Tuning a helical minibinder against a bacterial glutaredoxin

How does a small protein grip a surface where greasy rings, exposed backbone and charges of both signs lie side by side? Burying the rings is favorable, but each polar group stripped of water needs a new partner. That is the problem posed by this bacterial glutaredoxin family protein.

Target sequence: MTMADEVFLYALSTCPWCRKAKQWFADNQVPFDYVDIDQLKGAEQDAAAEKAYELSGARRFPVAVINGEVVAGYNPSRYLELLKSGGW

Starting binder, 89 residues: SMPMKRYYRRQLREVKRDFYRAFREKRREKTTRKALMQIIILEASFNENASFLQALLDSPADDAEVQREMRATLARMQRLLRELEAVHN

Predicted structure:
């Protein structure tokens, strides 16, 4: 079945909104991956930060990429709109 | 109530921990002339912690003592963010 969602978060380990988003996806049984940009080093950190800002156009975290669509900041209503899972 | 007071005190403690850790890292980066992007990332962390604390303050069920401590913490965080911004200019 090809109904699985693709969810990735650009996050910061020192960001409480990022922790809320991670918990929200976990609570809703949505598999996700993430990177805590502040825990990366060197060029890898620079690249991840640049990508996050490019996607969102803002300095807000987390930046969620859900099935190819970008959500800047903690926004569960928007997460629900973009998730394909849940049917029957 | 006691369960709500405990919840808000835990959230406040976690915000303080995260904010001050990020602030110390930001100050250290300025003294070592780290890349601009790293500074921007740390500033974003500061702002997200302040935003989160403001959202907690907007909650209708806060204990007055906890609310006073949250307001004081937010004011201190905002002062530190202005201090950090001034060093950049």
């Amino acid at each position: 079945m090809t109904m699985a969602d693709e969810v990735f978060l650009y996050a910061l380990s020192t960001c409480p909104w990022c922790r809320k988003a991670k918990q929200w996806f976990a609570d809703n049984q949505v598999p996700f991956d993430y990177v805590d940009i502040d825990q990366l080093k060197g060029a890898e950190q620079d690249a991840a930060a640049e990508k996050a800002y490019e996607l969102s156009g803002a300095r807000r975290f987390p930046v969620a990429v859900i099935n190819g669509e970008v959500v800047a900041g903690y926004n569960p209503s928007r997460y629900l709109e973009l998730l394909k899972s849940g049917g029957w | 109530s006691m369960p709500m007071k405990r919840y808000y005190r835990r959230q406040l403690r976690e915000v303080k921990r995260d904010f001050y850790r990020a602030f110390r890292e930001k100050r250290r980066e300025k003294t070592t002339r780290k890349a601009l992007m790293q500074i921007i990332i740390l500033e974003a962390s500061f702002n997200e912690n302040a935003s989160f604390l403001q959202a907690l303050l907007d909650s209708p069920a806060d204990d007055a003592e906890v609310q006073r401590e949250m307001r004081a913490t937010l004011a201190r965080m905002q002062r530190l963010l202005r201090e950090l911004e001034a060093v950049h200019n």

The binder faces the target with its first two helices. Each mutant is compared with the parent, meaning the best design so far, and only an improvement replaces it. Mutations are always in the binder, and target residues are labelled as such. All structures and changes in binding here are computed from modelled interfaces, and none is measured.

1. What does p.Glu48Phe do? Glu48, in helix 2, rests against target Cys15, Trp17 and Phe61 and hydrogen-bonds to that phenylalanine's backbone. Prediction: The mutation is predicted to diminish binding, and the mutant cannot be placed reliably on the target. A phenyl ring might seem suited to aromatic neighbors, but it cannot make the backbone hydrogen bond, which may explain the loss.

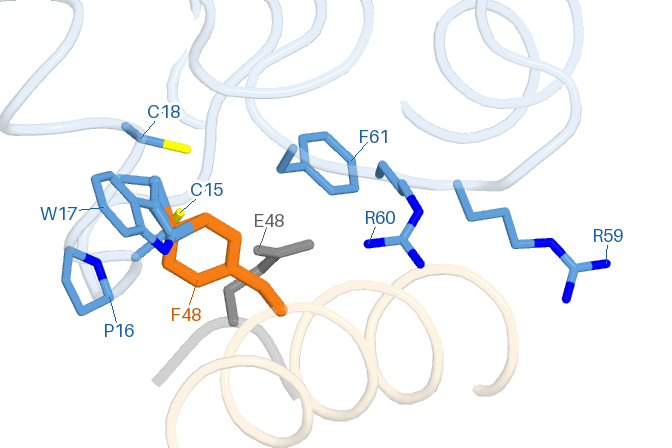
Close-up of p.Glu48Phe, with the old side chain gray, the new one orange and target residues, including Cys15, Trp17 and Phe61, blue. Dashes in these pictures mark polar contacts in a single prediction; the discussion ignores those that don't recur across predictions.

2. How does p.Ser45Ala fare? Ser45, in helix 2, hydrogen-bonds to target Thr14, including its backbone. Prediction: Binding is expected to stay about the same, so the parent stands. Alanine only grazes target Leu12 and Thr14. The serine's hydrogen bonds may be worth little more than those it would make with water.

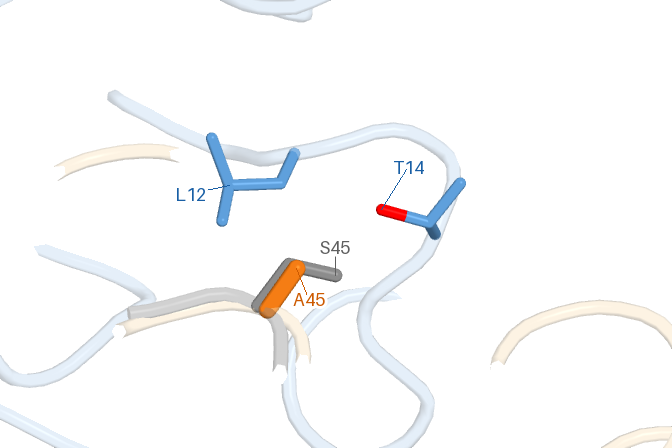
The p.Ser45Ala mutation beside target Leu12 and Thr14.

3. What follows from p.Ile40Ala? Ile40, in helix 2, leans on target Arg59. Prediction: Computed binding hardly moves, and isoleucine stays. Alanine makes only glancing contact with target Tyr53 and Arg59, suggesting that the isoleucine's packing contributes little.

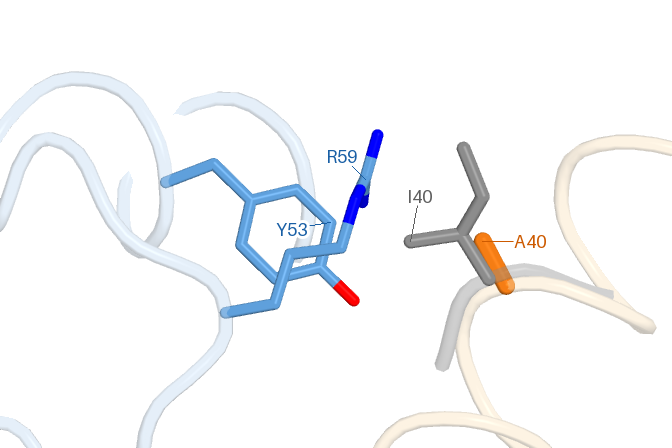
The p.Ile40Ala mutation with target Tyr53 and Arg59.

4. What about p.Glu48Asp? This shortens the side chain that reaches target Cys15, Trp17 and the Phe61 backbone, while keeping its charge. Prediction: The shorter acid is predicted to diminish binding. No dependable bound arrangement emerges. Negative charge alone appears insufficient, and glutamate's extra carbon may be needed to reach the backbone.

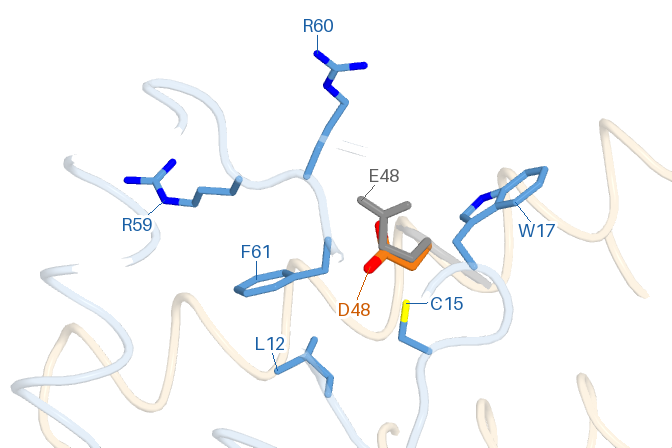
The p.Glu48Asp mutation among target Cys15, Trp17, Arg60 and Phe61.

5. How does p.Ala22Ser + p.Phe52Val compare? Ala22, in helix 1, has no consistent target contact, while Phe52, in helix 2, covers target Pro16, Trp17 and Lys20. Prediction: Together they are predicted to diminish binding, and the complex's geometry becomes uncertain. Valine probably covers less of that patch than a ring does, although the two mutations' effects cannot be separated.

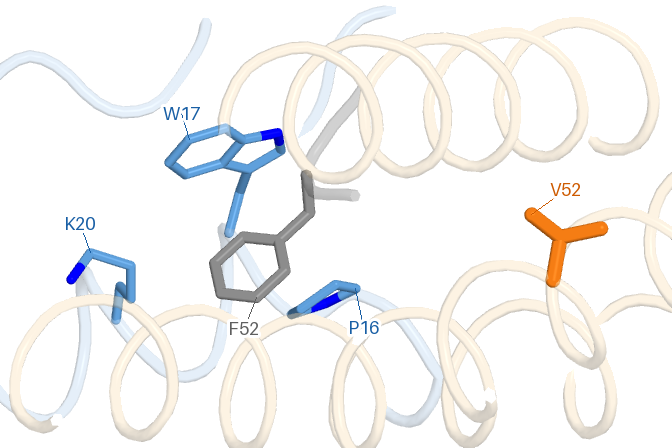
The p.Phe52Val mutation, laid onto the parent's pose, with target Pro16, Trp17 and Lys20.

6. What happens with p.Glu14Gln? Glu14, in helix 1, forms a salt bridge with target Arg19. Prediction: Modelled binding is essentially unchanged, and the parent is retained. Neutral glutamine just brushes the arginine. Salt bridges are often weakened by surrounding water, which could be why this one seems dispensable.

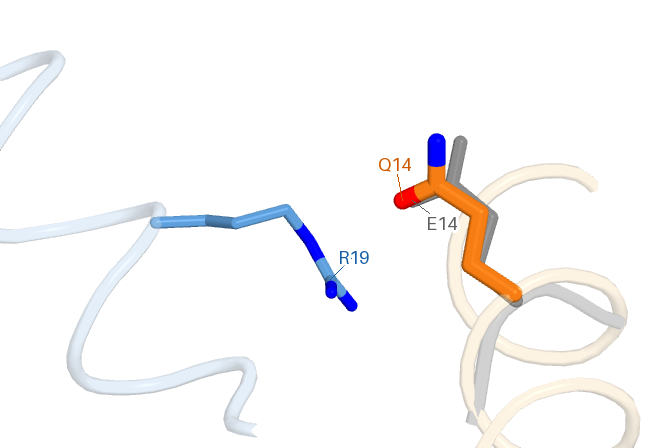
The p.Glu14Gln mutation near target Arg19.

7. What is the effect of p.Phe52Tyr? It adds a hydroxyl to the ring lying against target Pro16, Trp17 and Lys20. Prediction: The mutant is predicted to bind about as well as the parent and is not adopted. Tyrosine covers the same residues, so the shared ring probably does the work.

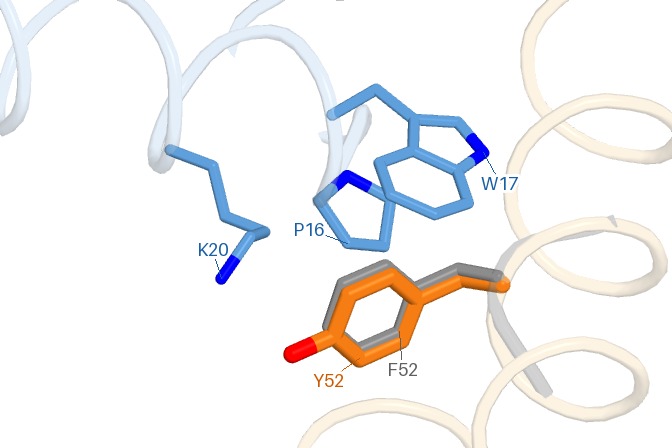
The p.Phe52Tyr mutation with target Pro16, Trp17 and Lys20.

8. How does p.Ala22Ile play out? The small Ala22 in helix 1 has no lasting partner on the target. Prediction: This mutation is predicted to boost binding, and the mutant becomes the parent. Isoleucine reaches target Thr14, plausibly burying more nonpolar surface. That apparently outweighs losses elsewhere: binder Ser45 gives up its bond to the target Thr14 backbone, and binder Phe52 loses contact with target Lys20.

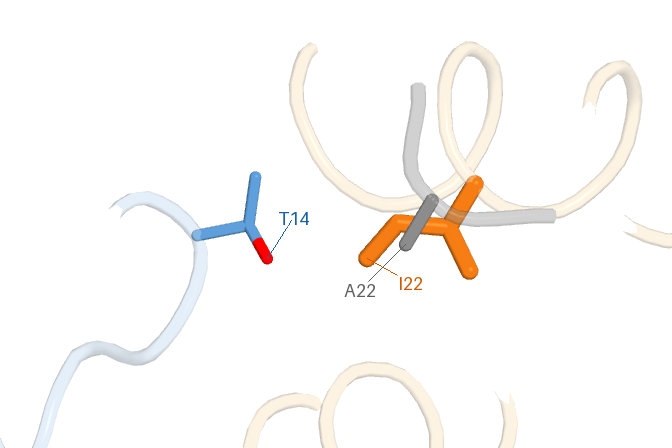
The p.Ala22Ile mutation beside target Thr14.

9. What does p.Gln11Glu change? It puts a negative charge in helix 1, where Gln11 makes no persistent target contact. Prediction: The acid is predicted to diminish binding and is set aside. Glutamate finds no steady partner either, though binder Phe52 regains contact with target Lys20. These contacts do not explain the decline.

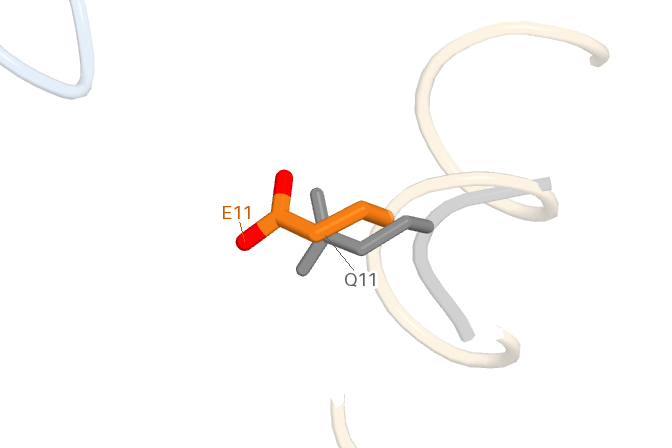
The p.Gln11Glu mutation, with no target residue near enough to draw.

10. What comes of p.Glu48Tyr? In this parent, Glu48 sits against target Cys15 and Trp17 and hydrogen-bonds to the target Phe61 backbone. Prediction: Tyrosine is predicted to diminish binding sharply, with no trustworthy placement of the binder. Its hydroxyl can form hydrogen bonds, but the bulky, rigid ring probably cannot put it where the carboxylate sits.

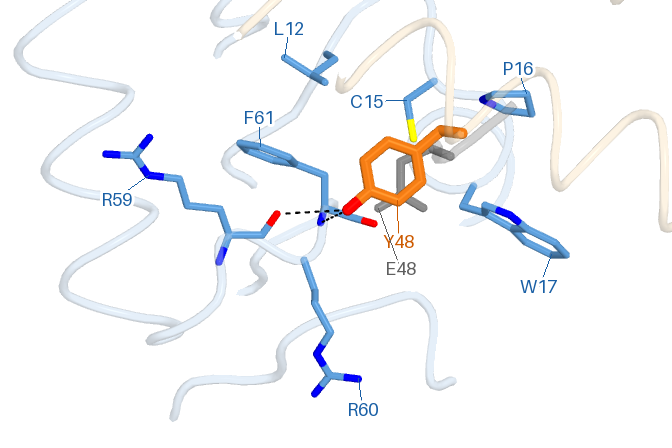
The p.Glu48Tyr mutation among target Cys15, Pro16, Trp17 and Phe61.

11. Where does p.Ser45Ile lead? Ser45 still has a hydrogen bond to target Thr14. Prediction: The swap is predicted to diminish binding. Isoleucine only skims target Leu12, Thr14 and Asp38. Since alanine is tolerated in the starting design, the likelier problem is a branched, greasy side chain fitting poorly near polar groups, rather than the missing hydroxyl.

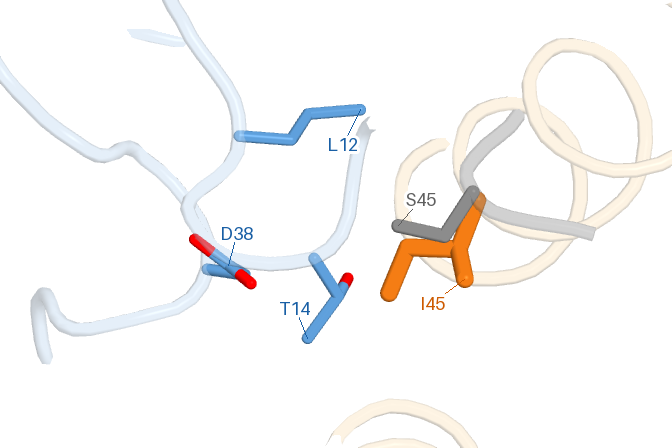
The p.Ser45Ile mutation with target Leu12, Thr14 and Asp38.

12. How does p.Gln11Glu + p.Asp18Asn + p.Ser45Ala fare? Gln11 has no regular partner, Asp18 in helix 1 forms a salt bridge with target Arg19, and Ser45 hydrogen-bonds to target Thr14. Prediction: The combination is predicted to boost binding, and all three mutations carry forward. Glu11 now forms salt bridges with target Arg19 and Lys20, Asn18 nestles against target Thr14 and hydrogen-bonds to its backbone, and Ala45 lightly touches target Leu12 and Thr14. Binder Glu14 also settles against target Arg19, while binder Arg21 hydrogen-bonds to target Ser13 and meets target Thr14. Helix 1 seems to sit more snugly. Alone, p.Gln11Glu is unfavorable and p.Ser45Ala neutral, but p.Asp18Asn is never tested singly, so the gain could come from it or from cooperation.

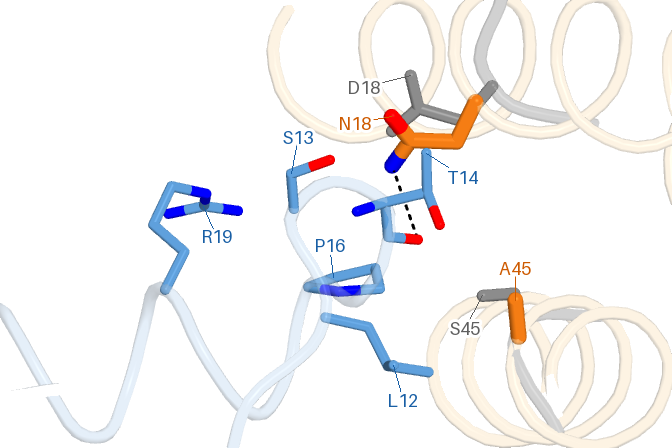
The p.Asp18Asn + p.Ser45Ala mutations with target Leu12, Ser13, Thr14, Pro16 and Arg19.

13. What about p.Asn49His? Asn49, in helix 2, hydrogen-bonds to the target Thr14 backbone and lies against target Pro16. Prediction: Histidine is predicted to diminish binding. It keeps those interactions and adds packing against target Thr14, but binder Tyr7 loses a hydrogen bond to target Lys20, and binder Glu14 disengages from target Arg19. The larger ring may nudge helix 1 out of position.

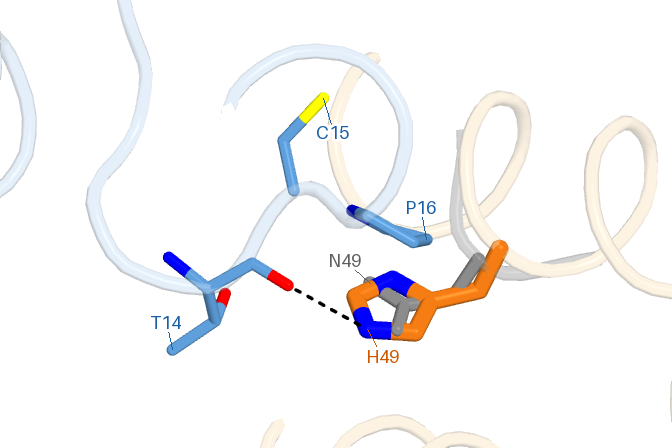
The p.Asn49His mutation beside target Thr14, Cys15 and Pro16.

14. What does p.Glu48Trp do? Glu48 is tucked against target Cys15, Trp17 and Phe61, with its backbone hydrogen bond intact. Prediction: The change is predicted to diminish binding greatly, and no reliable complex is found. The large indole probably fits badly and cannot replace glutamate as a hydrogen-bond acceptor.

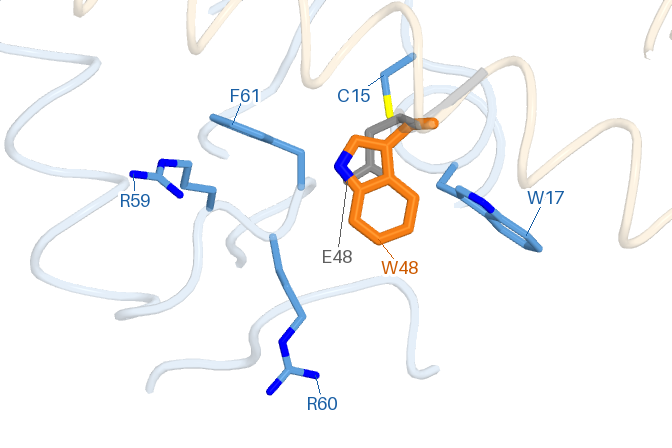
The p.Glu48Trp mutation among target Cys15, Trp17, Arg59 and Phe61.

15. How does p.Glu48Arg + p.Ser51Leu + p.Phe52Trp compare? Along helix 2, Glu48 meets target Cys15, Trp17 and Phe61, Ser51 hydrogen-bonds to target Trp17, and Phe52 covers target Pro16, Trp17 and Lys20. Prediction: This set is predicted to diminish binding severely, leaving the bound orientation unresolved. Charge reversal near target Arg59 and Arg60 is a reasonable suspect, but the lost hydroxyl and enlarged ring could also contribute.

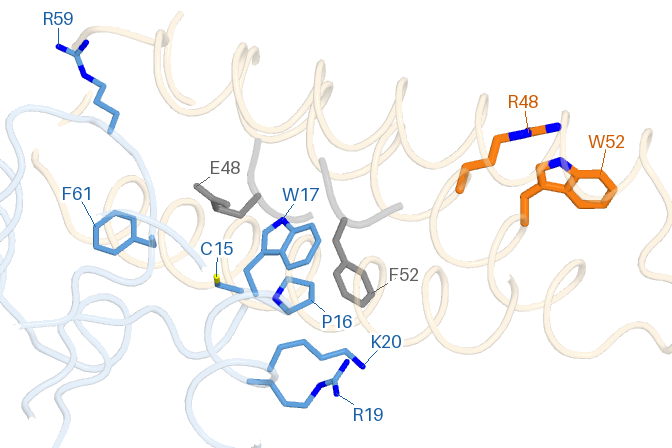
The p.Glu48Arg + p.Phe52Trp mutations, laid onto the parent's pose, with target Cys15, Pro16, Trp17, Lys20 and Phe61.

16. What happens with p.Met37Arg? Met37, early in helix 2, stretches across target Asp46, Ala49, Glu50 and Tyr53. Prediction: Arginine is predicted to diminish binding. It forms a salt bridge with target Glu50 and still touches target Asp46, but no longer packs against target Ala49 or Tyr53. The charge pair apparently fails to repay the lost nonpolar contact.

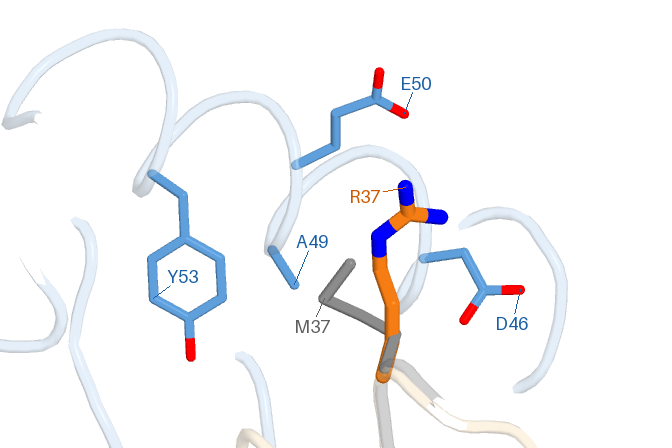
The p.Met37Arg mutation with target Asp46, Ala49, Glu50 and Tyr53.

17. What follows from p.Glu14Asp? Glu14 both rests against target Arg19 and pairs with its charge. Prediction: Little change in binding is expected, so glutamate remains. Aspartate keeps the salt bridge without the packing. Together with the earlier glutamine mutant, this suggests a forgiving position.

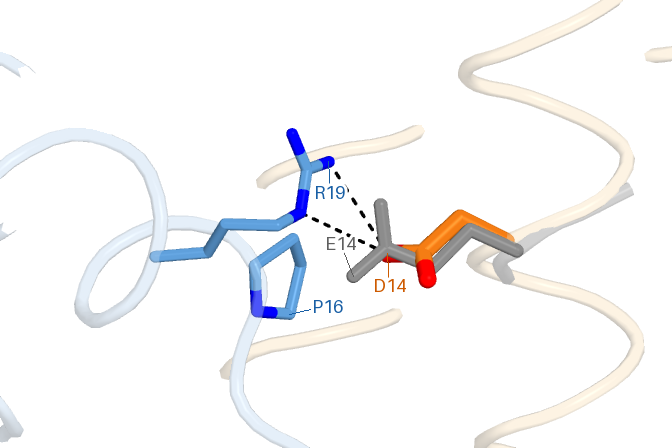
The p.Glu14Asp mutation near target Pro16 and Arg19.

18. What is the effect of p.Ala35Ser? Ala35 lies in the loop before helix 2, without a stable target contact. Prediction: Serine is predicted to boost binding strongly, giving a new parent. It hydrogen-bonds to target Asp46, while binder Tyr7 loses its bond to target Lys20. A small hydroxyl is a good donor to a carboxylate and may anchor this end of the helix with little added bulk.

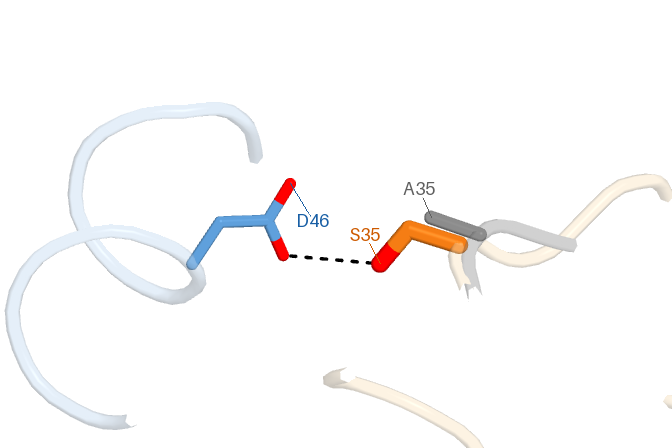
The p.Ala35Ser mutation beside target Asp46.

19. How does p.Ile40Leu + p.Phe46Leu fare? Both lie in helix 2, where Ile40 touches target Tyr53 and Arg59 and Phe46 has no sustained target contact. Prediction: The pair is predicted to boost binding and is kept. Leu40 rests on target Arg59 alone, and Leu46 finds no target partner, so the contacts do not account for the gain. Leucine's preference for helices might help, but neither mutation can be credited separately.

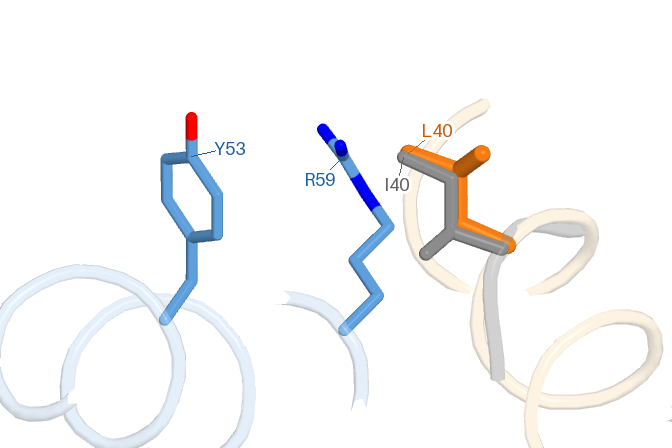
The p.Ile40Leu mutation with target Tyr53 and Arg59.

The best design overall is mutant 19, which carries p.Gln11Glu + p.Asp18Asn + p.Ala22Ile + p.Ala35Ser + p.Ile40Leu + p.Ser45Ala + p.Phe46Leu. It is predicted to bind far better than the start, and its interface is modelled with confidence.

Final sequence: SMPMKRYYRRELREVKRNFYRIFREKRREKTTRKSLMQILILEAALNENASFLQALLDSPADDAEVQREMRATLARMQRLLRELEAVHN

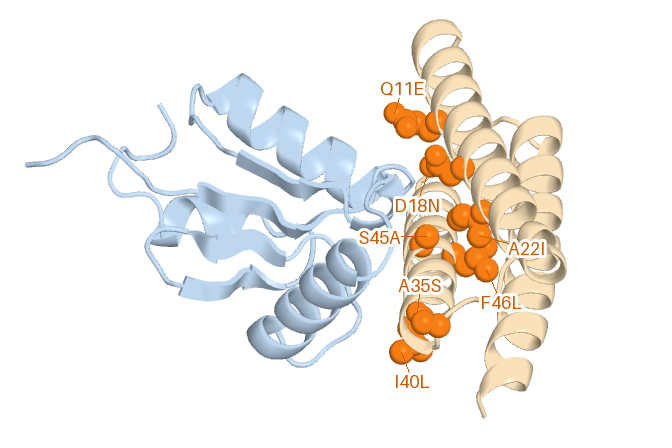
The whole final complex, with the target pale blue, the binder pale orange and side chains that differ from the start as orange spheres.

So what does this target want from a binder? At the center, the predictions favor glutamate at binder position 48, reaching past target Cys15 and Trp17 to the target Phe61 backbone. Beside it, they suggest phenylalanine or tyrosine at 52 to cover target Pro16 and Trp17, asparagine at 49 and a small residue at 45. Toward the start of helix 2, they favor methionine at 37 and serine at 35, whose introduction beside target Asp46 gives the largest predicted gain. Binder Ile41, Ala44, Ser51 and Ala55 also line the interface, but none is tested alone.

On helix 1, the predictions favor surrounding target Thr14 with isoleucine at 22 and asparagine at 18, the latter supported only in company with binder Glu11 and Ala45. Leucines at 40 and 46 are likewise favored as a pair, and position 14 accepts glutamate, aspartate or glutamine.

They argue against shortening binder Glu48 or replacing it with a ring, against bulkier residues such as isoleucine at 45 or histidine at 49, and against trading methionine's packing at 37 for a salt bridge.